# Substitutions in a minibinder against NikD

The target is the bacterial nickel import system ATP-binding protein NikD.

Target sequence: MTEQMNTLLDVRHLSVSFESYDAKLQKVIFTAVKDMSLTLEKGKILAIVGSSGSGKSLLAHAVMGILPDNAKTGGTFYYKGEKLTKKKIEEIRGKKMAFIPQSISFLDPLMPVGEQVQGIQGKAVRELQEKLFKHFHLKEGTDKLYPFQLSGGMARRILLSTALVGNSELIIADEPTPGLDLDTAVKALQDFRSIANEGRGIILITHDIDLAIHIADSIAIFHDGRIIETADTSTFTGDGEGLKHPYSRALFAALPQNGFRLDVCPRCGACSATWEVDEAGMRCNCEHT

Starting minibinder: MSEKEKFSADQWVNLELALTGTDEELRQAAQKAKDEGDLFTEDFFRNMLKMMKRFRRVFFGSR

Here is the predicted structure of the unmutated complex.
């Protein structure tokens, strides 16, 4: 009972398949997610790591109730201990649950981006929207631009802002950093950490296990339609000997084992640095005295 | 490659396009599928376009 009071999202045996008919009027089925089971605690960041195009993004669409009409879902979701029915999802999505989609194509092409960041909250969050644009180094006047006028990096920063402008309890971020320069990516990760430290929850969907190790409290490995292992981030050390699943060990062993390299040292801000992860967290081996 | 394996591979490609493509690319993919008599693929992309409209209303305040 006590441990359930801290759980924010509980996903049990999610499956996603798509059904329709072929030209011969025979039913065809495409199963993209076979079994996802995971939990996210308040104040925590859970990374879901899997290859590009593996279907891991469908978790976000299922939780937000935005799968296409021909999708069939199995499994059960609980939000703060309460079963997520379709009606409950419709009440809280876009308010208590925010979603950063993986593609800039999700932006409405016919709407200025400032209005899209303000979203359903409208003018009530205009000042925060303006502060976020400054925070992400978007030039004055960017709020009046349409999506086609954006660089890929600008569009990514605007997508980040759509979820950060609110005070949601849950953020699901789908590949939030590709296309960002290092400084902006670090800012986004620091924002996620600060949000989690305030007691909110984050699911980070990524193909980058090094990113996950640097920011997440725990990591779930998604492979072949399934969550095959979930482990605390501290388990991802050495040669990965603490990991139990052979695929998890192979995935971790194939990466550079001892370093995350940045062009900018977060300690001094002036040098190139090699980053390492240890029991104290991420640290820089900066040469400056 | 078996017909089932080829179908599965094609649907993974379609899913990736649906999650990353523009509205125009999704419309073009739906129309191409219609012209080829591929009812599953046409229906898939048309439903993804409806989902995109719903997404933008819910999260971005679109009309």
């Amino acid at each position: 009972m006590t441990e359930q009071m801290n759980t924010l999202l509980d996903v049990r045996h999610l499956s996603v398949s798509f059904e329709s008919y072929d030209a011969k009027l025979q039913k065809v089925i495409f199963t993209a997610v076979k079994d996802m089971s995971l939990t996210l605690e308040k104040g925590k960041i859970l990374a879901i790591v899997g290859s590009s195009g593996s279907g891991k993004s469908l978790l976000a669409h299922a939780v937000m109730g935005i799968l296409p009409d021909n999708a069939k879902t199995g499994g059960t979701f609980y939000y703060k201990g309460e079963k997520l029915t379709k009606k409950k999802i419709e009440e809280i999505r876009g308010k208590k649950m925010a979603f950063i989609p993986q593609s800039i194509s999700f932006l409405d092409p016919l709407m200025p981006v400032g209005e899209q960041v303000q979203g359903i909250q409208g003018k009530a969050v205009r000042e925060l929207q303006e502060k976020l644009f400054k925070h992400f180094h978007l030039k004055e006047g960017t709020d009046k631009l349409y999506p086609f006028q954006l660089s890929g990096g600008m569009a990514r920063r605007i997508l980040l802002s759509t979820a950060l402008v609110g005070n949601s309890e849950l953020i699901i971020a789908d590949e939030p950093t590709p296309g960002l320069d290092l400084d902006t990516a670090v800012k986004a990760l620091q924002d996620f950490r600060s949000i989690a430290n305030e007691g909110r929850g984050i699911i980070l969907i990524t193909h980058d296990i090094d990113l996950a190790i640097h920011i997440a409290d725990s990591i779930a490995i998604f492979h072949d339609g399934r969550i095959i292992e979930t482990a605390d981030t501290s388990t991802f050390t050495g040669d990965g000997e603490g990991l139990k699943h052979p695929y998890s060990r192979a995935l971790f062993a194939a990466l550079p084992q001892n370093g995350f390299r940045l062009d900018v040292c977060p300690r001094c801000g002036a040098c190139s640095a090699t980053w390492e992860v240890d029991e104290a967290g991420m640290r820089c081996n900066c040469e400056h005295t | 490659m078996s017909e089932k394996e080829k179908f599965s591979a094609d649907q993974w490609v379609n899913l990736e396009l649906a999650l990353t493509g523009t509205d125009e690319e999704l419309r073009q993919a739906a129309q191409k599928a219609k012209d080829e008599g591929d009812l599953f693929t046409e229906d898939f992309f048309r439903n993804m376009l409806k989902m995109m409209k719903r997404f933008r209303r819910v999260f971005f305040g679109s009309r």

All structures and effects below come from computational prediction rather than measurement, and real binding may differ.

## T22I

The binder's T22, in a loop, only grazed target S105. The T22I variant was predicted to bind far worse than the starting design, which remained the reference, the best design so far. No reliable binding pose emerged. So faint a contact does not explain the loss, though threonine may have helped shape the loop.

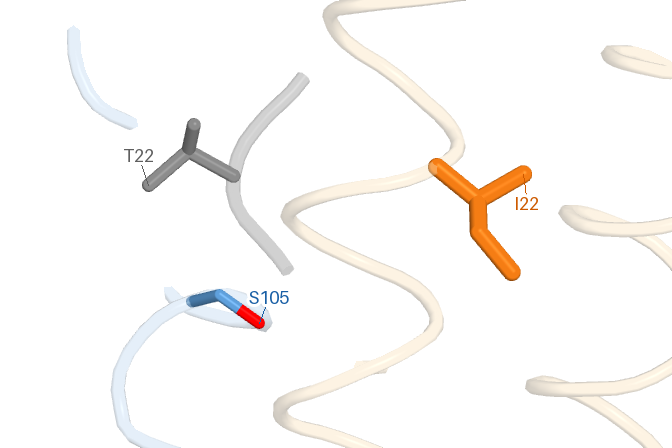
T22I near target S105, with the variant laid onto the earlier design's pose (old side chain gray, new one orange, target residues blue). In every panel, a dashed line is a polar contact in that particular model; the text counts only contacts that most of the models share.

## Q11T and R56V

Binder Q11 rested against target F30, while R56 hydrogen-bonded to the backbone of target S105 and F106 and lay against D108. The predicted effect of the pair was strongly unfavorable, and the complex could not be placed with confidence. Valine's side chain cannot form hydrogen bonds, a plausible cause, but Q11T may also have contributed.

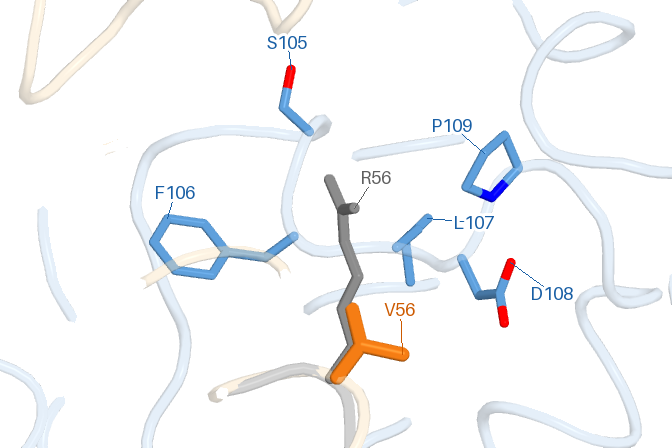
R56V beside target S105, F106, L107, D108 and P109.

## D43E

D43, on the binder's third helix, lightly touched target S20 and N70. Predicted binding after D43E remained comparable, and the reference stayed. Glutamate brushed only N70, suggesting that a longer acid had little to gain here.

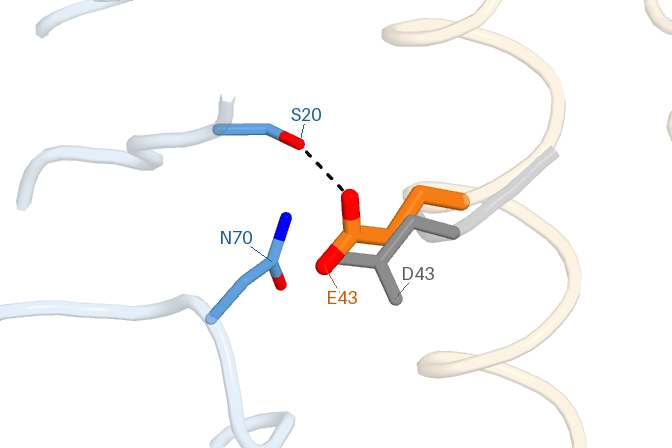
D43E with target S20 and N70.

## L19M and F60Q

Binder L19 leaned on target H61, and F60 sat against target L107, Q116 and T162. Modelled binding under L19M and F60Q was preserved, without displacing the reference. Methionine reached target L58 as well as H61, whereas glutamine kept only Q116. Either both changes were mild, or a gain offset a loss.

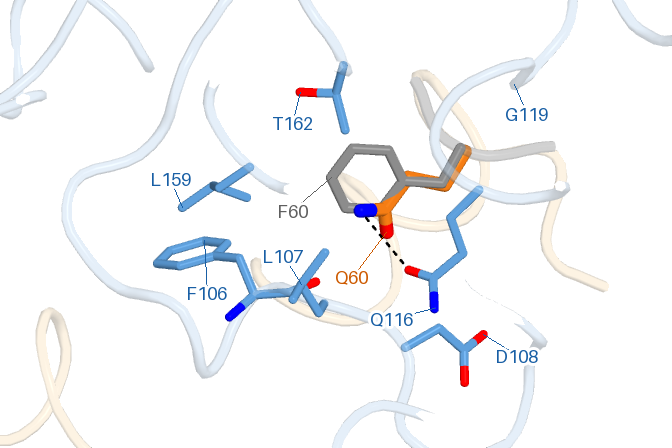
F60Q among target residues including L107, Q116 and T162.

## M52R

M52, on the binder's third helix, lay against target F106. When M52R was introduced, predicted binding improved, and this design became the reference. Arginine kept the F106 contact. Nearby, binder R56 gained a hydrogen bond to the backbone of target L107, while binder T20 lost one to target S105. Arginine may suit this site because it can lie along an aromatic ring while offering a polar tip to its surroundings.

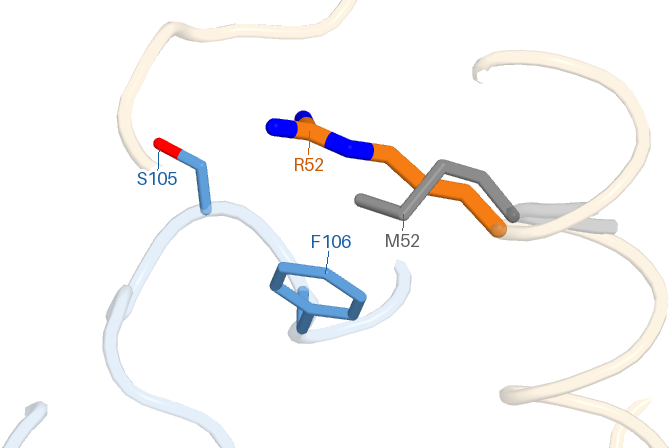
M52R with target S105 and F106.

## T20E and F44V

Binder T20 contacted target Q102 and hydrogen-bonded through backbone to S103, and binder F44 rested on target F18. This variant was expected to bind worse and was dropped. Glutamate merely skimmed target Q102, S103 and S105, and valine made no lasting contact, probably being too short to reach F18. Either loss could account for the result.

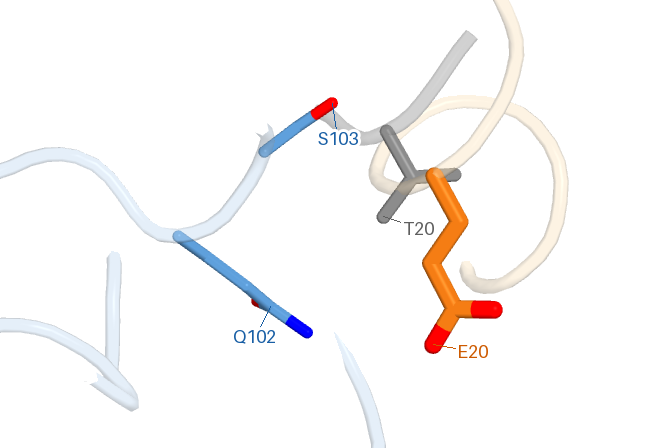
T20E with target Q102 and S103.

## F55I

Binder F55 nestled among target I66, F99, P101 and F106. The computed effect of F55I was neutral, so phenylalanine stayed. Isoleucine held I66, F99 and F106, and binder F60 picked up the vacated P101. This patch appeared to need hydrophobic bulk more than a ring.

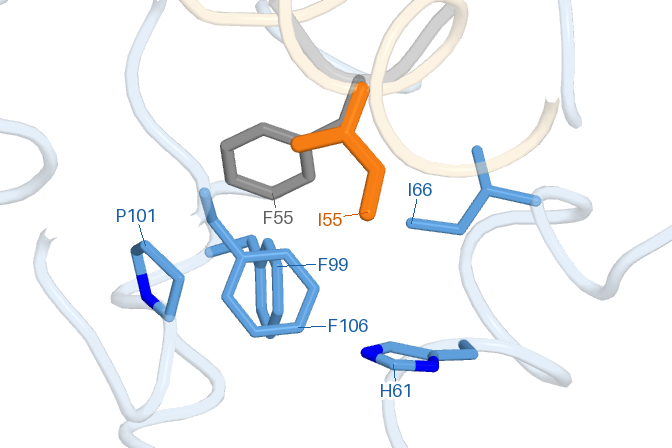
F55I among target H61, I66, F99, P101 and F106.

## S8E and R56N

Binder S8 grazed target F30, and R56 hydrogen-bonded to the backbone of target S105, F106 and L107. Predicted binding after both substitutions remained comparable, and neither was kept. Glutamate stayed marginal, while asparagine retained the bond to F106 and the contact with target D108. Set beside the design containing R56V, this suggested that a hydrogen-bond donor matters more here than positive charge, although neither substitution was tested alone.

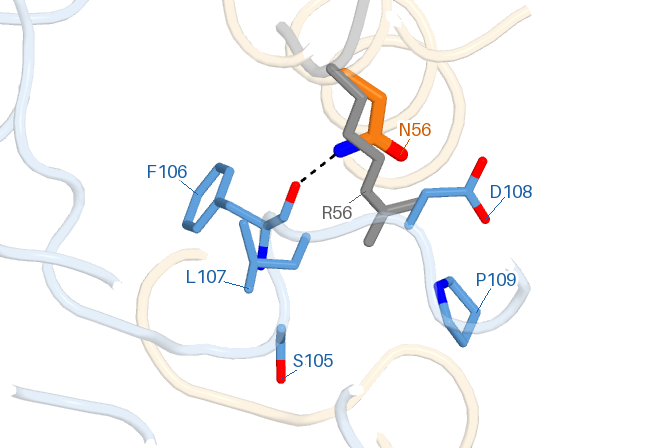
R56N beside target S105, F106, L107, D108 and P109.

## S8D and R54E

Binder S8 still had only its faint contact with target F30, and R54 formed a salt bridge with target D69. Under S8D and R54E, modelled binding improved, giving a new reference. E54 formed a salt bridge with target R93, so reversing the charge changed its partner. D8 only brushed target I29 and F30, but binder K4 gained a hydrogen bond to the I29 backbone and binder F7 reached F30. The benefit could have come from either site.

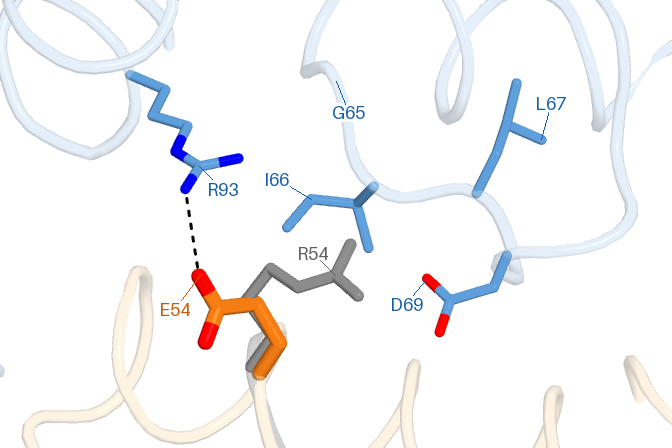
R54E with target I66, D69, R93 and neighboring residues.

## F44L and F59E

Binder F44 contacted target F18, and F59 fitted against target M64, R93, G94 and F99. When F44L and F59E entered the reference, predicted binding declined sharply, and the pair was discarded. Leucine kept F18 and added target P68, but glutamate traded the ring's packing for a hydrogen bond to the G94 backbone. Placing a charge in this partly hydrophobic pocket seemed the likelier cause.

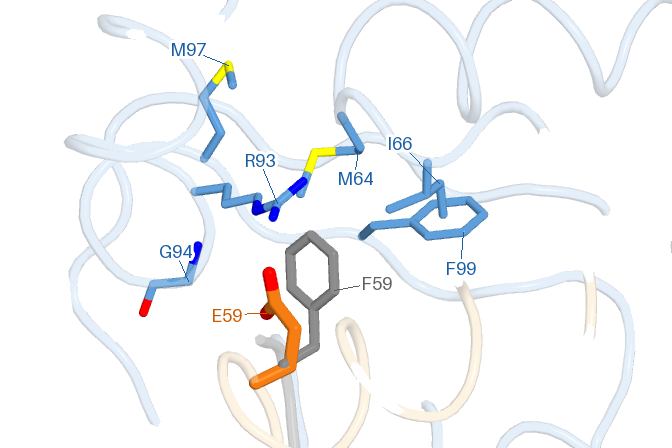
F59E with target M64, I66, R93, G94, M97 and F99.

## E16H and M51F

Binder E16 lightly touched target G53 and Q102, while M51 lay among target H61, I66, L67, P68 and F106. The variant was predicted to bind worse, leaving the reference unchanged. Histidine found no stable partner, phenylalanine lost L67, and binder M48 came away from target F18. A rigid ring may have fitted less well than flexible methionine, though E16H could share the responsibility.

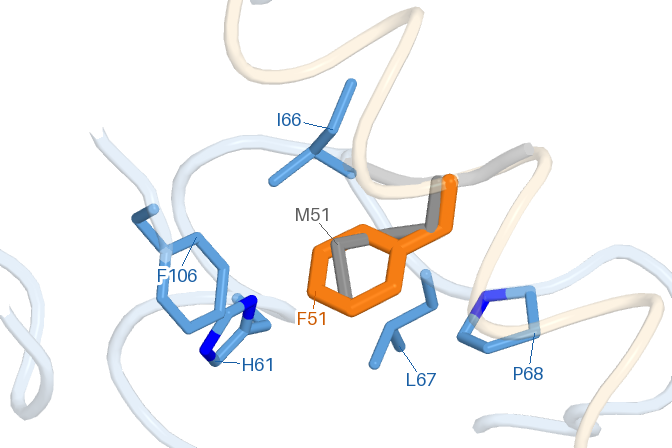
M51F among target H61, I66, L67, P68 and F106.

## Q11M and W12F

On the binder's first helix, Q11 contacted target F30, and W12 covered target F30, A32, G53 and S54. The predicted effect was favorable, and this design became the reference. M11 stayed on F30, and F12 kept everything but G53. Binder E16 now lay against G53 and hydrogen-bonded to target Q102, while binder K50 formed a salt bridge with target D69. Methionine may have suited the aromatic F30 better, and the smaller ring may have made room for E16, but their contributions were not separated.

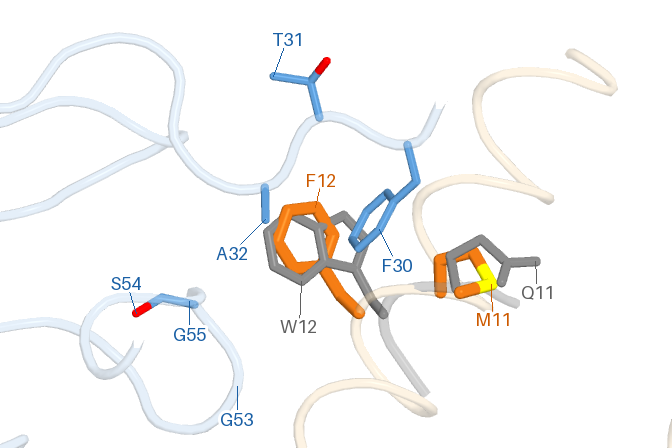
W12F and Q11M with target F30, A32, G53, S54 and neighboring residues.

## M11Y and F60Y

Binder M11 rested on target F30, and F60 met target F106, L107, Q116 and T162. Computed binding after the two substitutions remained comparable, so the reference stood. Y11 kept F30, and Y60 lost only F106. Both sites apparently had room for a ring bearing a hydroxyl.

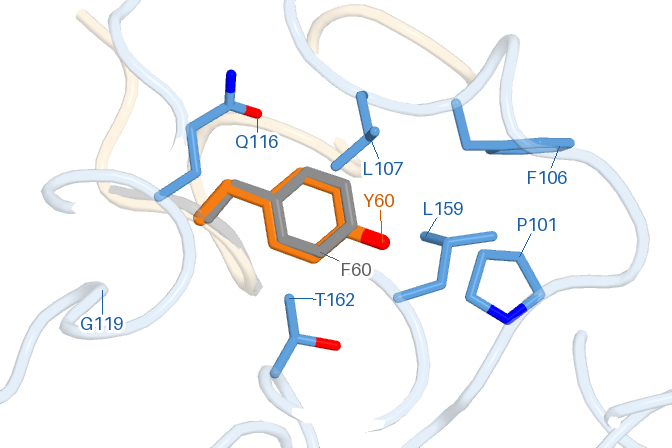
F60Y among target residues including F106, L107, Q116 and T162.

## F12R and M51H

Binder F12 sat against target F30, A32 and S54, and M51 occupied the patch around target I66 and F106. Under F12R and M51H, predicted binding was severely impaired, and neither was retained. The pose shifted: arginine made no persistent contact, and histidine landed on target P256. Making both hydrophobic contacts polar at once probably unseated the binder.

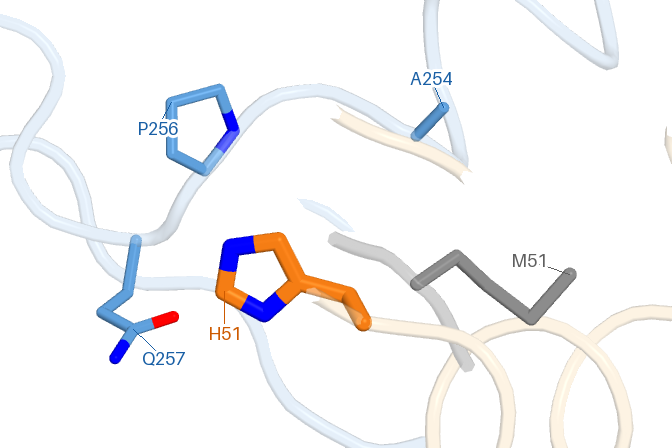
M51H near target A254, P256 and Q257, with the earlier binder laid onto the variant's pose.

## L19T and F59K

Binder L19 touched target H61, and F59 filled the pocket formed by target M64, R93, G94 and F99. When L19T and F59K were introduced, modelled binding declined, and the reference was kept. Threonine lost H61, and lysine left the pocket to graze target G119, I120 and T162. Both charges tried at position 59 gave up the ring's packing, suggesting a preference for a nonpolar side chain, although each came with another substitution.

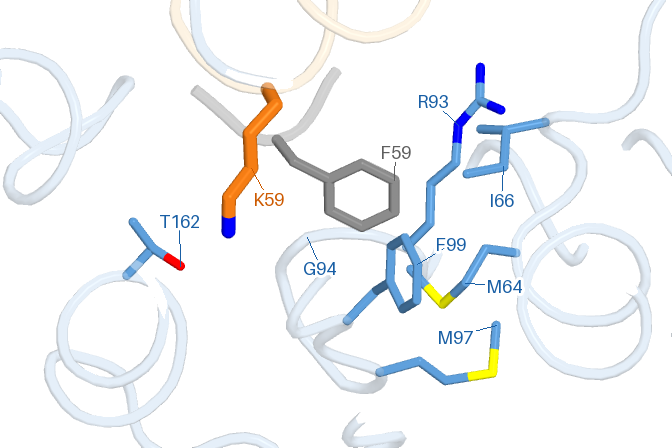
F59K with target residues including M64, R93, G94, F99 and T162.

## L19F and R52K

Binder L19 lay against target H61, and R52 against target F106. This variant was expected to bind about the same and was not adopted. F19 spread across target S57, L58, H61 and F106, while K52 kept F106 and hydrogen-bonded to target S105. Lysine seemed able to stand in for arginine, and the broader contacts brought no net gain, perhaps because others loosened, including binder T20 with target Q102.

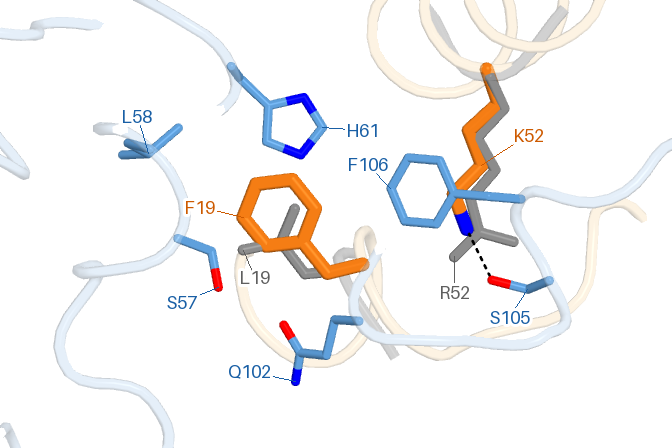
L19F and R52K with target S57, L58, H61, Q102, S105 and F106.

## D23H

D23, on the binder's second helix, made only glancing contact with target S105. The predicted effect of D23H was neutral, and the reference remained. Histidine had no lasting target contact, consistent with a peripheral position.

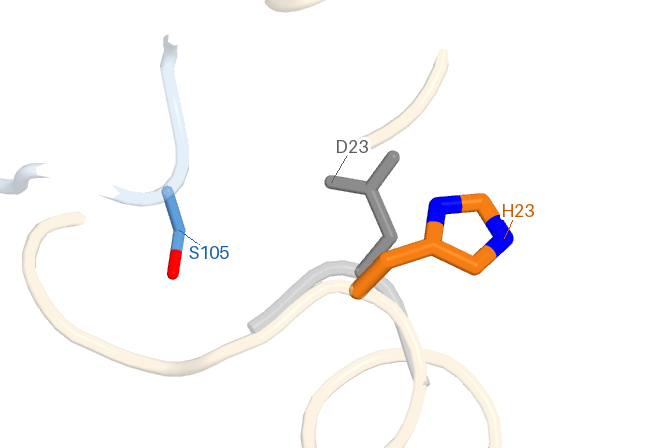
D23H near target S105.

## The final design

The best design carried S8D, Q11M, W12F, M52R and R54E. It had a confidently modelled interface and was predicted to bind far better than the starting design.

Final sequence: MSEKEKFDADMFVNLELALTGTDEELRQAAQKAKDEGDLFTEDFFRNMLKMRKEFRRVFFGSR

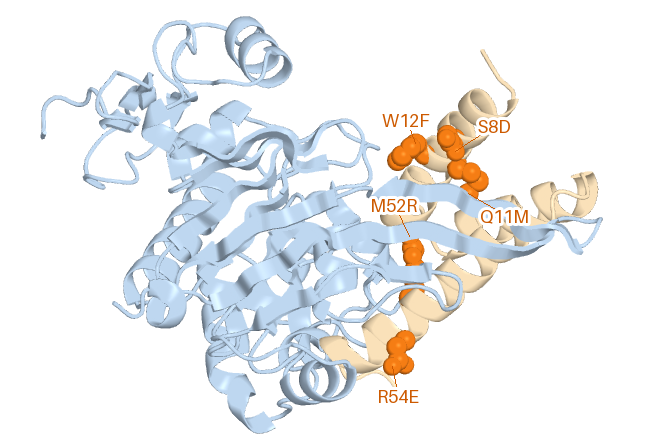
The final complex, with the target pale blue, the binder pale orange and the side chains that differ from the start as orange spheres.

## What the predictions favor against NikD

The predictions favor hydrophobic side chains from the binder's first and third helices. Binder F7, M11 and F12 covered target F30, F40 and F44 met target F18, and M51 and F55 shared target I66 and F106. Binder F59 filled the pocket by target M64 and F99. Some binder positions allowed latitude: 55 accepted isoleucine, 19 methionine or phenylalanine, and 60 tyrosine or glutamine.

Around these patches, the predictions favor a long basic residue at binder position 52 against target F106, a hydrogen-bond donor at 56 facing the target's S105–L107 backbone, and glutamates at 54 and 16 for target R93 and Q102.

They argue against isoleucine at binder position 22. With less certainty, since these substitutions came in pairs, they also disfavor charge at 12 or 59, rings at 51, smaller side chains at 44, threonine at 19 and valine at 56.